Student: The target is a bacterial hydroxylase, or possibly one domain of it. What is the site like?

Tutor: It is a set of strands and neighbouring loops, with nonpolar side chains lying among charged ones. All structures and outcomes here are computed, and no experiment backs any statement about binding.

Student: The target's sequence is: MKKLLPAALCFATVFVGCTSTSSMQTSNQSPTEVNAVNVHYLEIVTPDVNETCNALQKAHNVAFGEPVPELGNARTALLSSGGTLGVRAPMHDAEEPVVRPYVLVADIENAVEAARSAGAEIALPPMEIPGRGRCAIYILGGIQHGLWER

The starting binder, a helical minibinder of 73 residues, is: MSFNEELAKFLEDYLKENGVPDEEIKRLIKIFKKHPDIMYKYFYNLYYATVKDEEYKKAFKEVFEKLVKSAKQ

This is the structural model for those sequences.
Amino acid sequence: MKKLLPAALCFATVFVGCTSTSSMQTSNQSPTEVNAVNVHYLEIVTPDVNETCNALQKAHNVAFGEPVPELGNARTALLSSGGTLGVRAPMHDAEEPVVRPYVLVADIENAVEAARSAGAEIALPPMEIPGRGRCAIYILGGIQHGLWER
Amino acid sequence: MSFNEELAKFLEDYLKENGVPDEEIKRLIKIFKKHPDIMYKYFYNLYYATVKDEEYKKAFKEVFEKLVKSAKQ
Repeated sequence: MKKLLPAALCFATVFVGCTSTSSMQTSNQSPTEVNAVNVHYLEIVTPDVNETCNALQKAHNVAFGEPVPELGNARTALLSSGGTLGVRAPMHDAEEPVVRPYVLVADIENAVEAARSAGAEIALPPMEIPGRGRCAIYILGGIQHGLWER
Repeated sequence: MSFNEELAKFLEDYLKENGVPDEEIKRLIKIFKKHPDIMYKYFYNLYYATVKDEEYKKAFKEVFEKLVKSAKQ
């Protein structure tokens, strides 16, 4: 327990001086060709859940399922990207209606750091959504932006 | 105290008990007070994530029930 952690840290730092690997493993890495934004979850918060689902179904010919507890009892439909559109009620009277997109990312810790470096305020640090991956929320441009890692 | 102040206090205590640095706690609580919807989402996710922790599960359930009760008014 206590005896193992210090030794492991010292060992890791010594071999991480393999910034030399950055000099050896330079080929074949495609620089970020994944450049399209993929909205993995689109969250709609509204006091009129069923009315909203019915209108969206009529307007866009989509089908909504039964409430999903881990998504705040959202009723869900498919996005063509393979993601999910969710419509849920506010969790409290003070929660204002909102539309919040969650962009799919490969590594949410790196994505949060990139958002912070771009000037965002990290409002919800990475958290697990049971059975669905992790999410985070940042504020930039006066609005909330979601991140999702499967 | 308002419901939002009670929930923010509960979450502040939770973060302290889990070793989050005081500066980060202060930052998060300030954000939660300005954006209660994010605070509700944080709490909701913690409730589901702490199902295995019996002590925290009981505490979260009590606060969660207040949140649901408040929303029905």

How do they meet?

Tutor: Binder helix 3 lies across the site, reaching target M91, H92, L124 and M127. Helix 2 meets the target from E121 to P125, while helices 1 and 4 touch H92. Each mutant is compared with the parent sequence, meaning the best design so far.

Student: What does K41→I do, in binder helix 3?

Tutor: It is predicted to improve binding, and is carried forward. The lysine forms a salt bridge with target E43 and touches Y102 and I137, but its positive charge sits near target R88 and R100. Isoleucine rests against target L124 instead, and binder I38 picks up I137. Relief from repulsion and a good nonpolar fit probably outweigh the lost salt bridge.

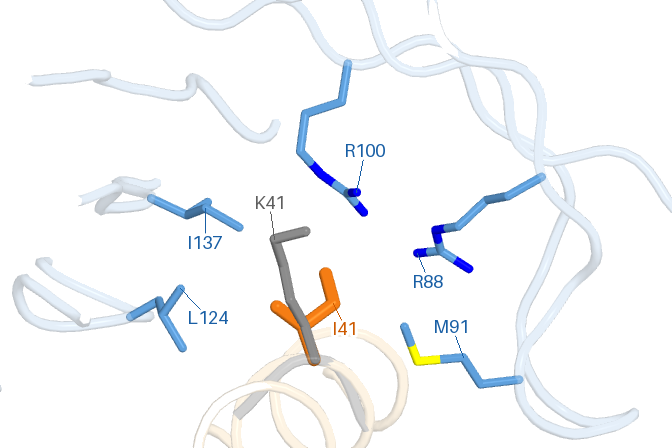
K41→I near target R88, R100, L124 and I137, with the old binder laid onto the new pose, the old side chain gray, the new one orange and target residues blue. Each close-up shows one of several predicted models, with close polar atoms joined by dashes; a bond that most other predictions lack is treated as absent in the text.

Student: And L15→Y, in helix 1?

Tutor: That mutant ranks far worse. The leucine has no lasting target contact, whereas tyrosine touches target L9 and the pose shifts. Binder R27 and H35 gain contacts, but L28 leaves target P125, I38 leaves L124, and Y40 loses its hydrogen bond to H92. The new pose seems to give up more than it gains.

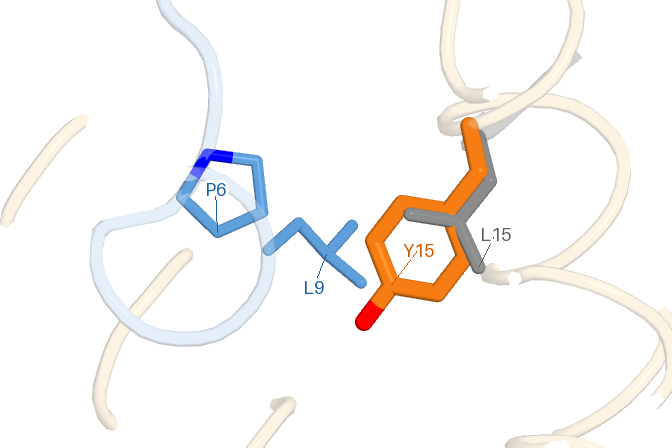
L15→Y near target P6 and L9, with the old binder laid onto the new pose.

Student: How does N45→L fare, in helix 3?

Tutor: It ranks better and joins the parent sequence. Asparagine touches target M127; leucine keeps that contact and reaches I129 too. Both partners are nonpolar, so a hydrocarbon side chain plausibly suits them better than an amide, which needs hydrogen bonds when buried.

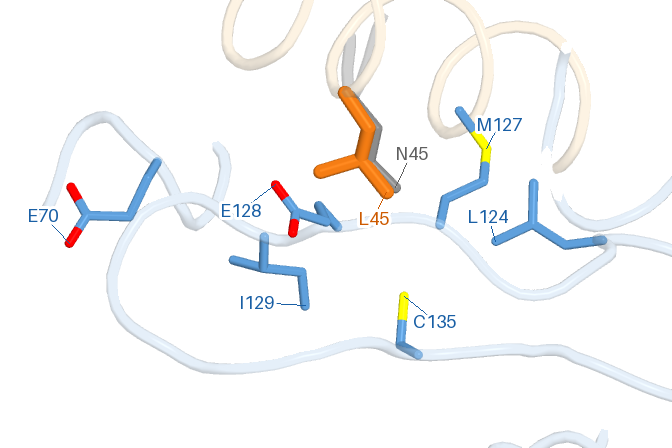
N45→L among target L124, M127, I129 and C135.

Student: What about F32→K, in helix 2?

Tutor: The change is predicted to impair binding severely. Phenylalanine only grazes target A123, and lysine holds no contact. Binder R27 also loses its hydrogen bond to the backbone of target I122, and binder Y42 comes off P125. The ring may support the binder's own fold, a job ill suited to a charged chain.

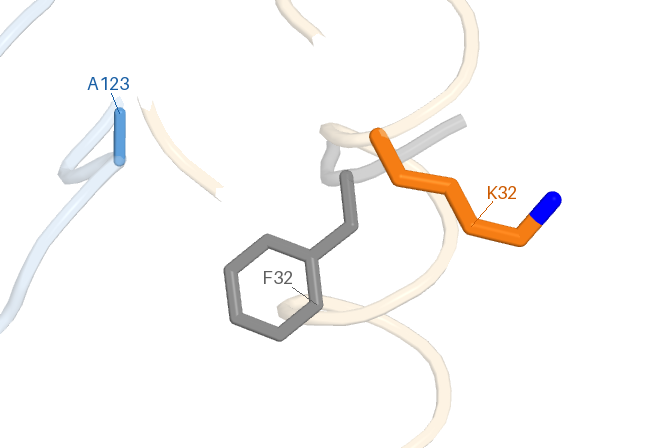
F32→K beside target A123.

Student: What happens with Y48→L, in helix 3?

Tutor: Predicted binding improves, so the parent sequence takes this mutation. Tyrosine lies against target P69, E70 and P130, and leucine retains only E70 and P130. The contacts alone don't explain the gain, though a smaller side chain may settle more easily between these loops.

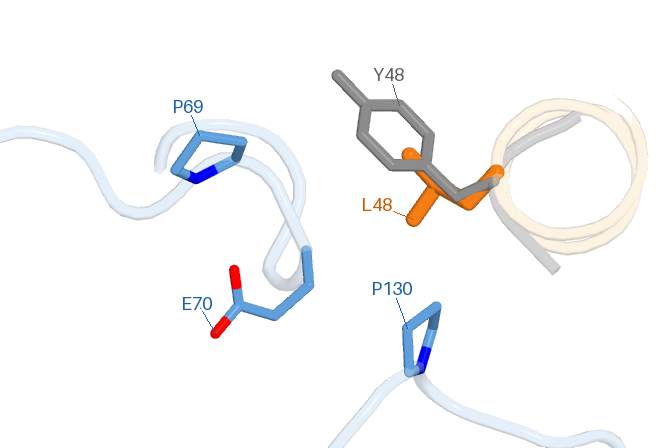
Y48→L with target P69, E70 and P130.

Student: And L67→R, in helix 4?

Tutor: This one ranks worse. Leucine nestles against target M91 and H92, and arginine trades both contacts for a hydrogen bond to the M91 backbone. That bond apparently cannot replace the nonpolar cover.

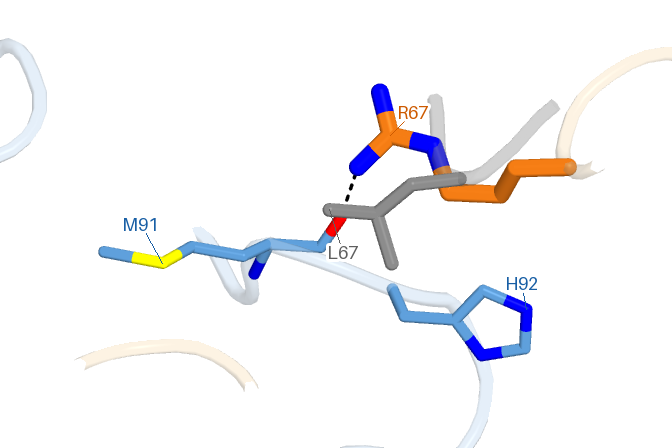
L67→R beside target M91 and H92, with the old binder laid onto the new pose.

Student: What does F32→W do, in helix 2?

Tutor: Predicted binding is essentially unchanged, so F32 stays. In this parent sequence the phenylalanine has no persistent target contact. Tryptophan donates a hydrogen bond to the backbone of target A123, while binder H35 and S70 gain bonds to target Q144 and H92, all without clear benefit. Together with the lysine result, this suggests that a large aromatic side chain matters more here than a target contact.

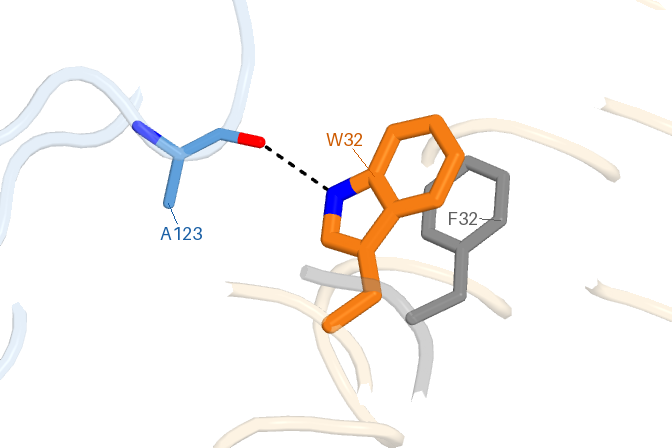
F32→W beside target A123.

Student: How about N4→V, in helix 1?

Tutor: It is predicted to impair binding. Asparagine just brushes target H92 and A94, and valine keeps neither contact. Such light contacts explain little; valine's poor fit to helices may contribute.

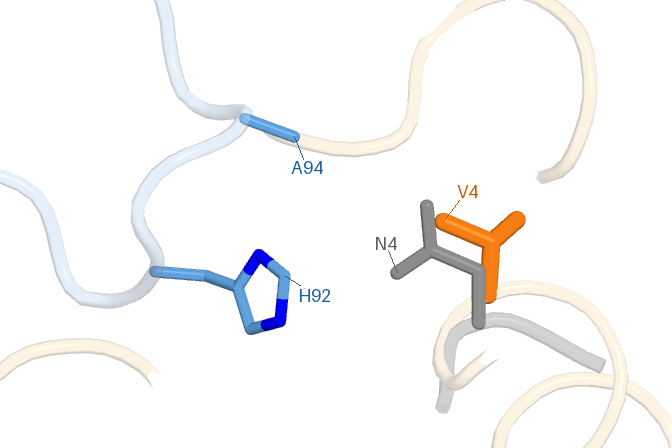
N4→V near target H92 and A94.

Student: What comes of Y44→H, in helix 3?

Tutor: The mutant ranks worse. Tyrosine hydrogen-bonds to the backbone of target P69 and lies against G72 and M91. Histidine preserves the bond and the M91 contact but misses G72, and binder L28 slips off target P125. The larger ring probably fills this space better.

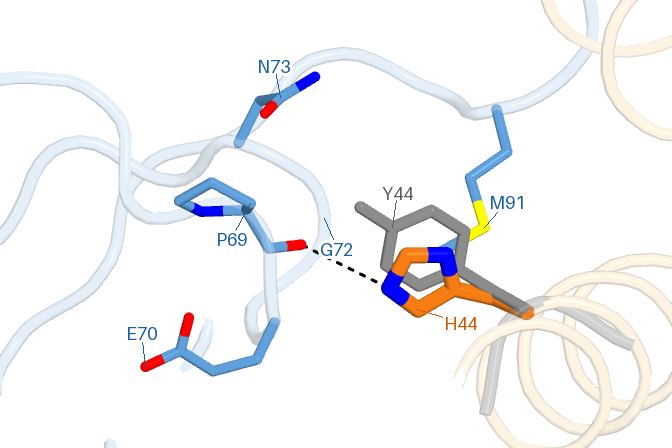
Y44→H with target P69, G72, N73 and M91.

Student: And K34→R, in helix 2?

Tutor: It ranks about level with the parent sequence and is not kept. Lysine has no regular partner on the target, while arginine forms a salt bridge with E121. Binder I38 loses target I137, however. The two effects may cancel, or the bridge may be worth little in competition with water.

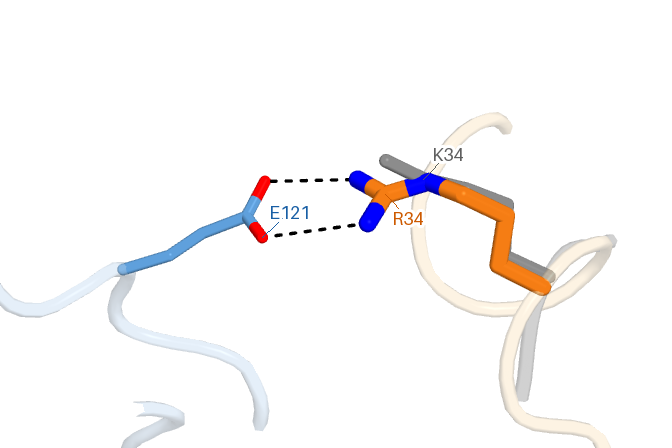
K34→R beside target E121.

Student: What about A49→G, in helix 3?

Tutor: The prediction hardly moves, and alanine stays. Neither residue keeps in touch with the target. Glycine tends to loosen helices, but no clear cost shows here.

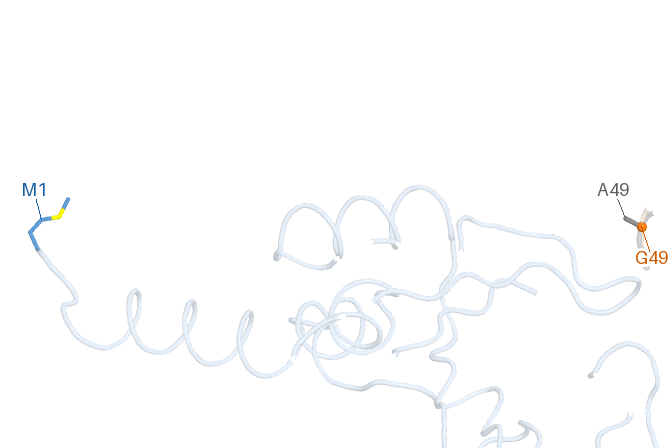
A49→G with target M1.

Student: How does F3→Y fare, in helix 1?

Tutor: It ranks far worse. Phenylalanine rests on target H92, and tyrosine loses that hold. Binder Y40 also leaves target A94 and E95, and L45 leaves I129. New contacts from binder M1 to target E96 and from binder K34 to target E121 don't compensate. The added hydroxyl may be hard to accommodate, unsettling the wider interface.

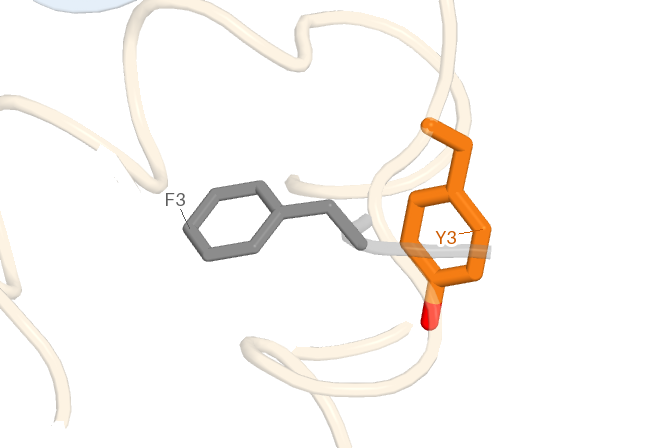
F3→Y with the old binder laid onto the new pose and no target residue close enough to be drawn.

Student: What does Y44→K do, in helix 3?

Tutor: Predicted binding is impaired. Lysine still touches target M91 but gives up G72 and the hydrogen bond to the P69 backbone, while binder I38 loses target I137. Histidine keeps that bond and also ranks worse, so the bond alone seems insufficient. Both replacements lose G72, which points to tyrosine's shape.

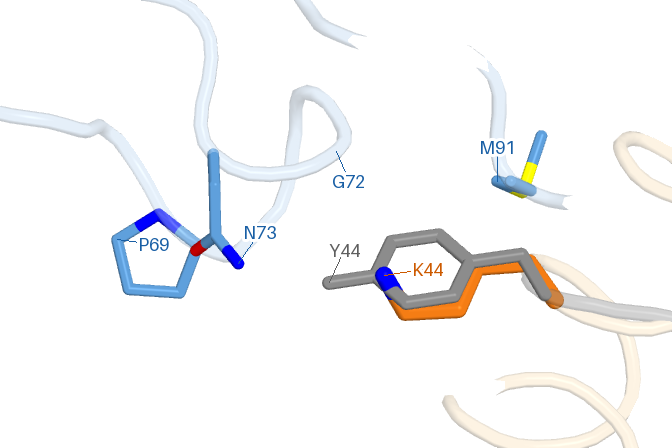
Y44→K with target P69, G72, N73 and M91.

Student: And L28→V, in helix 2?

Tutor: That ranks worse. Leucine meets the ring of target P125, whereas valine has no stable contact. It is also nonpolar, but being a carbon shorter it probably cannot span the gap.

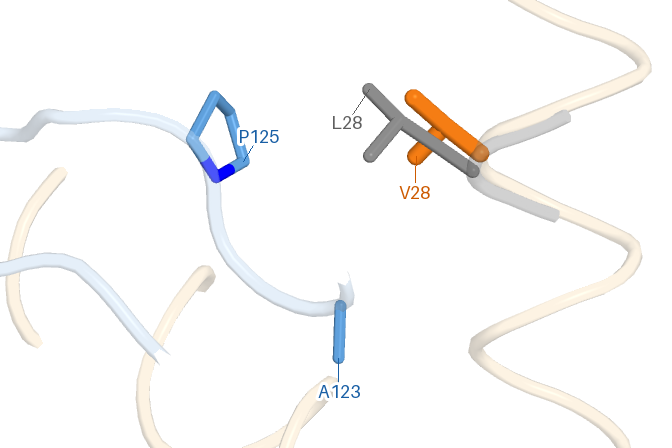
L28→V near target A123 and P125.

Student: What happens with L15→F, in helix 1?

Tutor: There is no clear change in rank, so leucine remains. Neither side chain holds on to the target, although binder L28 loses target P125 in the mutant. Since a ring is tolerated here, tyrosine's poor result may come from its hydroxyl rather than its bulk.

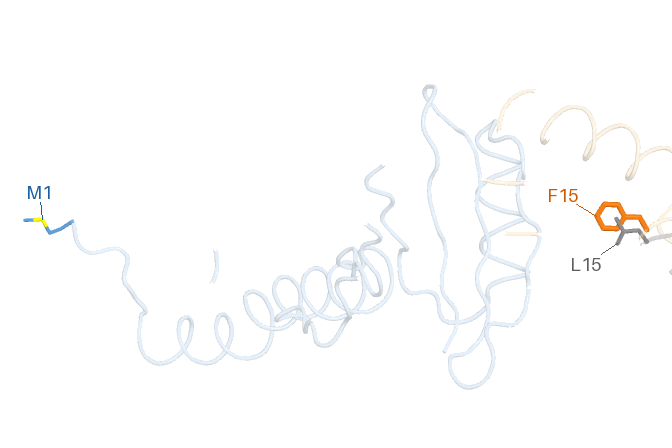
L15→F with target M1.

Student: How about R27→L, in helix 2?

Tutor: It is predicted to impair binding. Arginine hydrogen-bonds to the backbone of target I122, which a leucine side chain cannot do, and no other contact forms at that position. Binder K34 gains a salt bridge with target E121, but that does not appear to cover the loss.

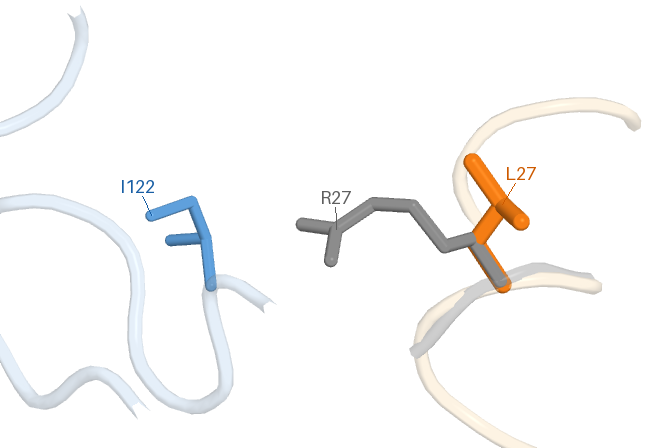
R27→L beside target I122.

Student: Which design is best overall?

Tutor: The one carrying K41→I, N45→L and Y48→L, all in helix 3. It ranks far better than the start, and its interface is predicted with confidence. Its sequence is: MSFNEELAKFLEDYLKENGVPDEEIKRLIKIFKKHPDIMYIYFYLLYLATVKDEEYKKAFKEVFEKLVKSAKQ

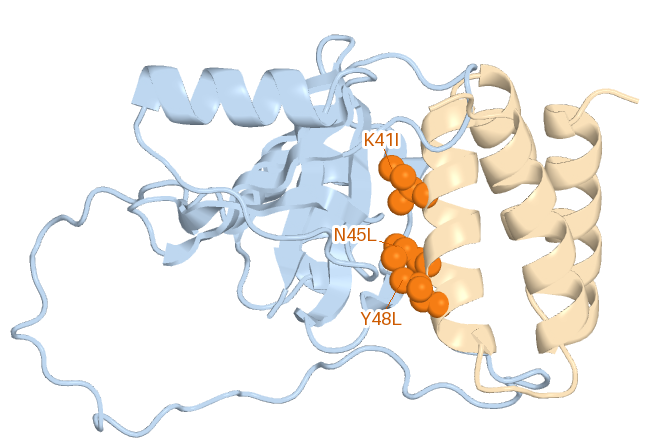
The whole final complex, with the target pale blue, the binder pale orange and the side chains that differ from the start as orange spheres.

Student: So what does this target want from a binder?

Tutor: The predictions favor aliphatic side chains along helix 3: I41 against target L124, L45 against M127 and I129, and L48 against E70 and P130. Binder Y44 is preferred beside target P69, G72 and M91, where it offers both a broad ring and a hydrogen bond. Around target M91 and H92, nonpolar L67 and F3 are favored, with N4 nearby. Helix 2 does best with R27 bonding to the target I122 backbone, L28 long enough to reach P125, and an aromatic residue at binder position 32.

Binder D37 pairs with target R100 and Q144, Y40 bonds to H92, and I38, Y42 and L46 cover the nonpolar strand residues. These belong to the modelled interface, but no mutant tests them directly.

The predictions disfavor positive charge near target R88 and R100, charged replacements at binder positions 32, 44 and 67, tyrosine at 3 or 15, and a shorter side chain at 28. An extra hydrogen bond or salt bridge does not by itself improve predicted binding, so avoid giving up a close nonpolar fit to gain one.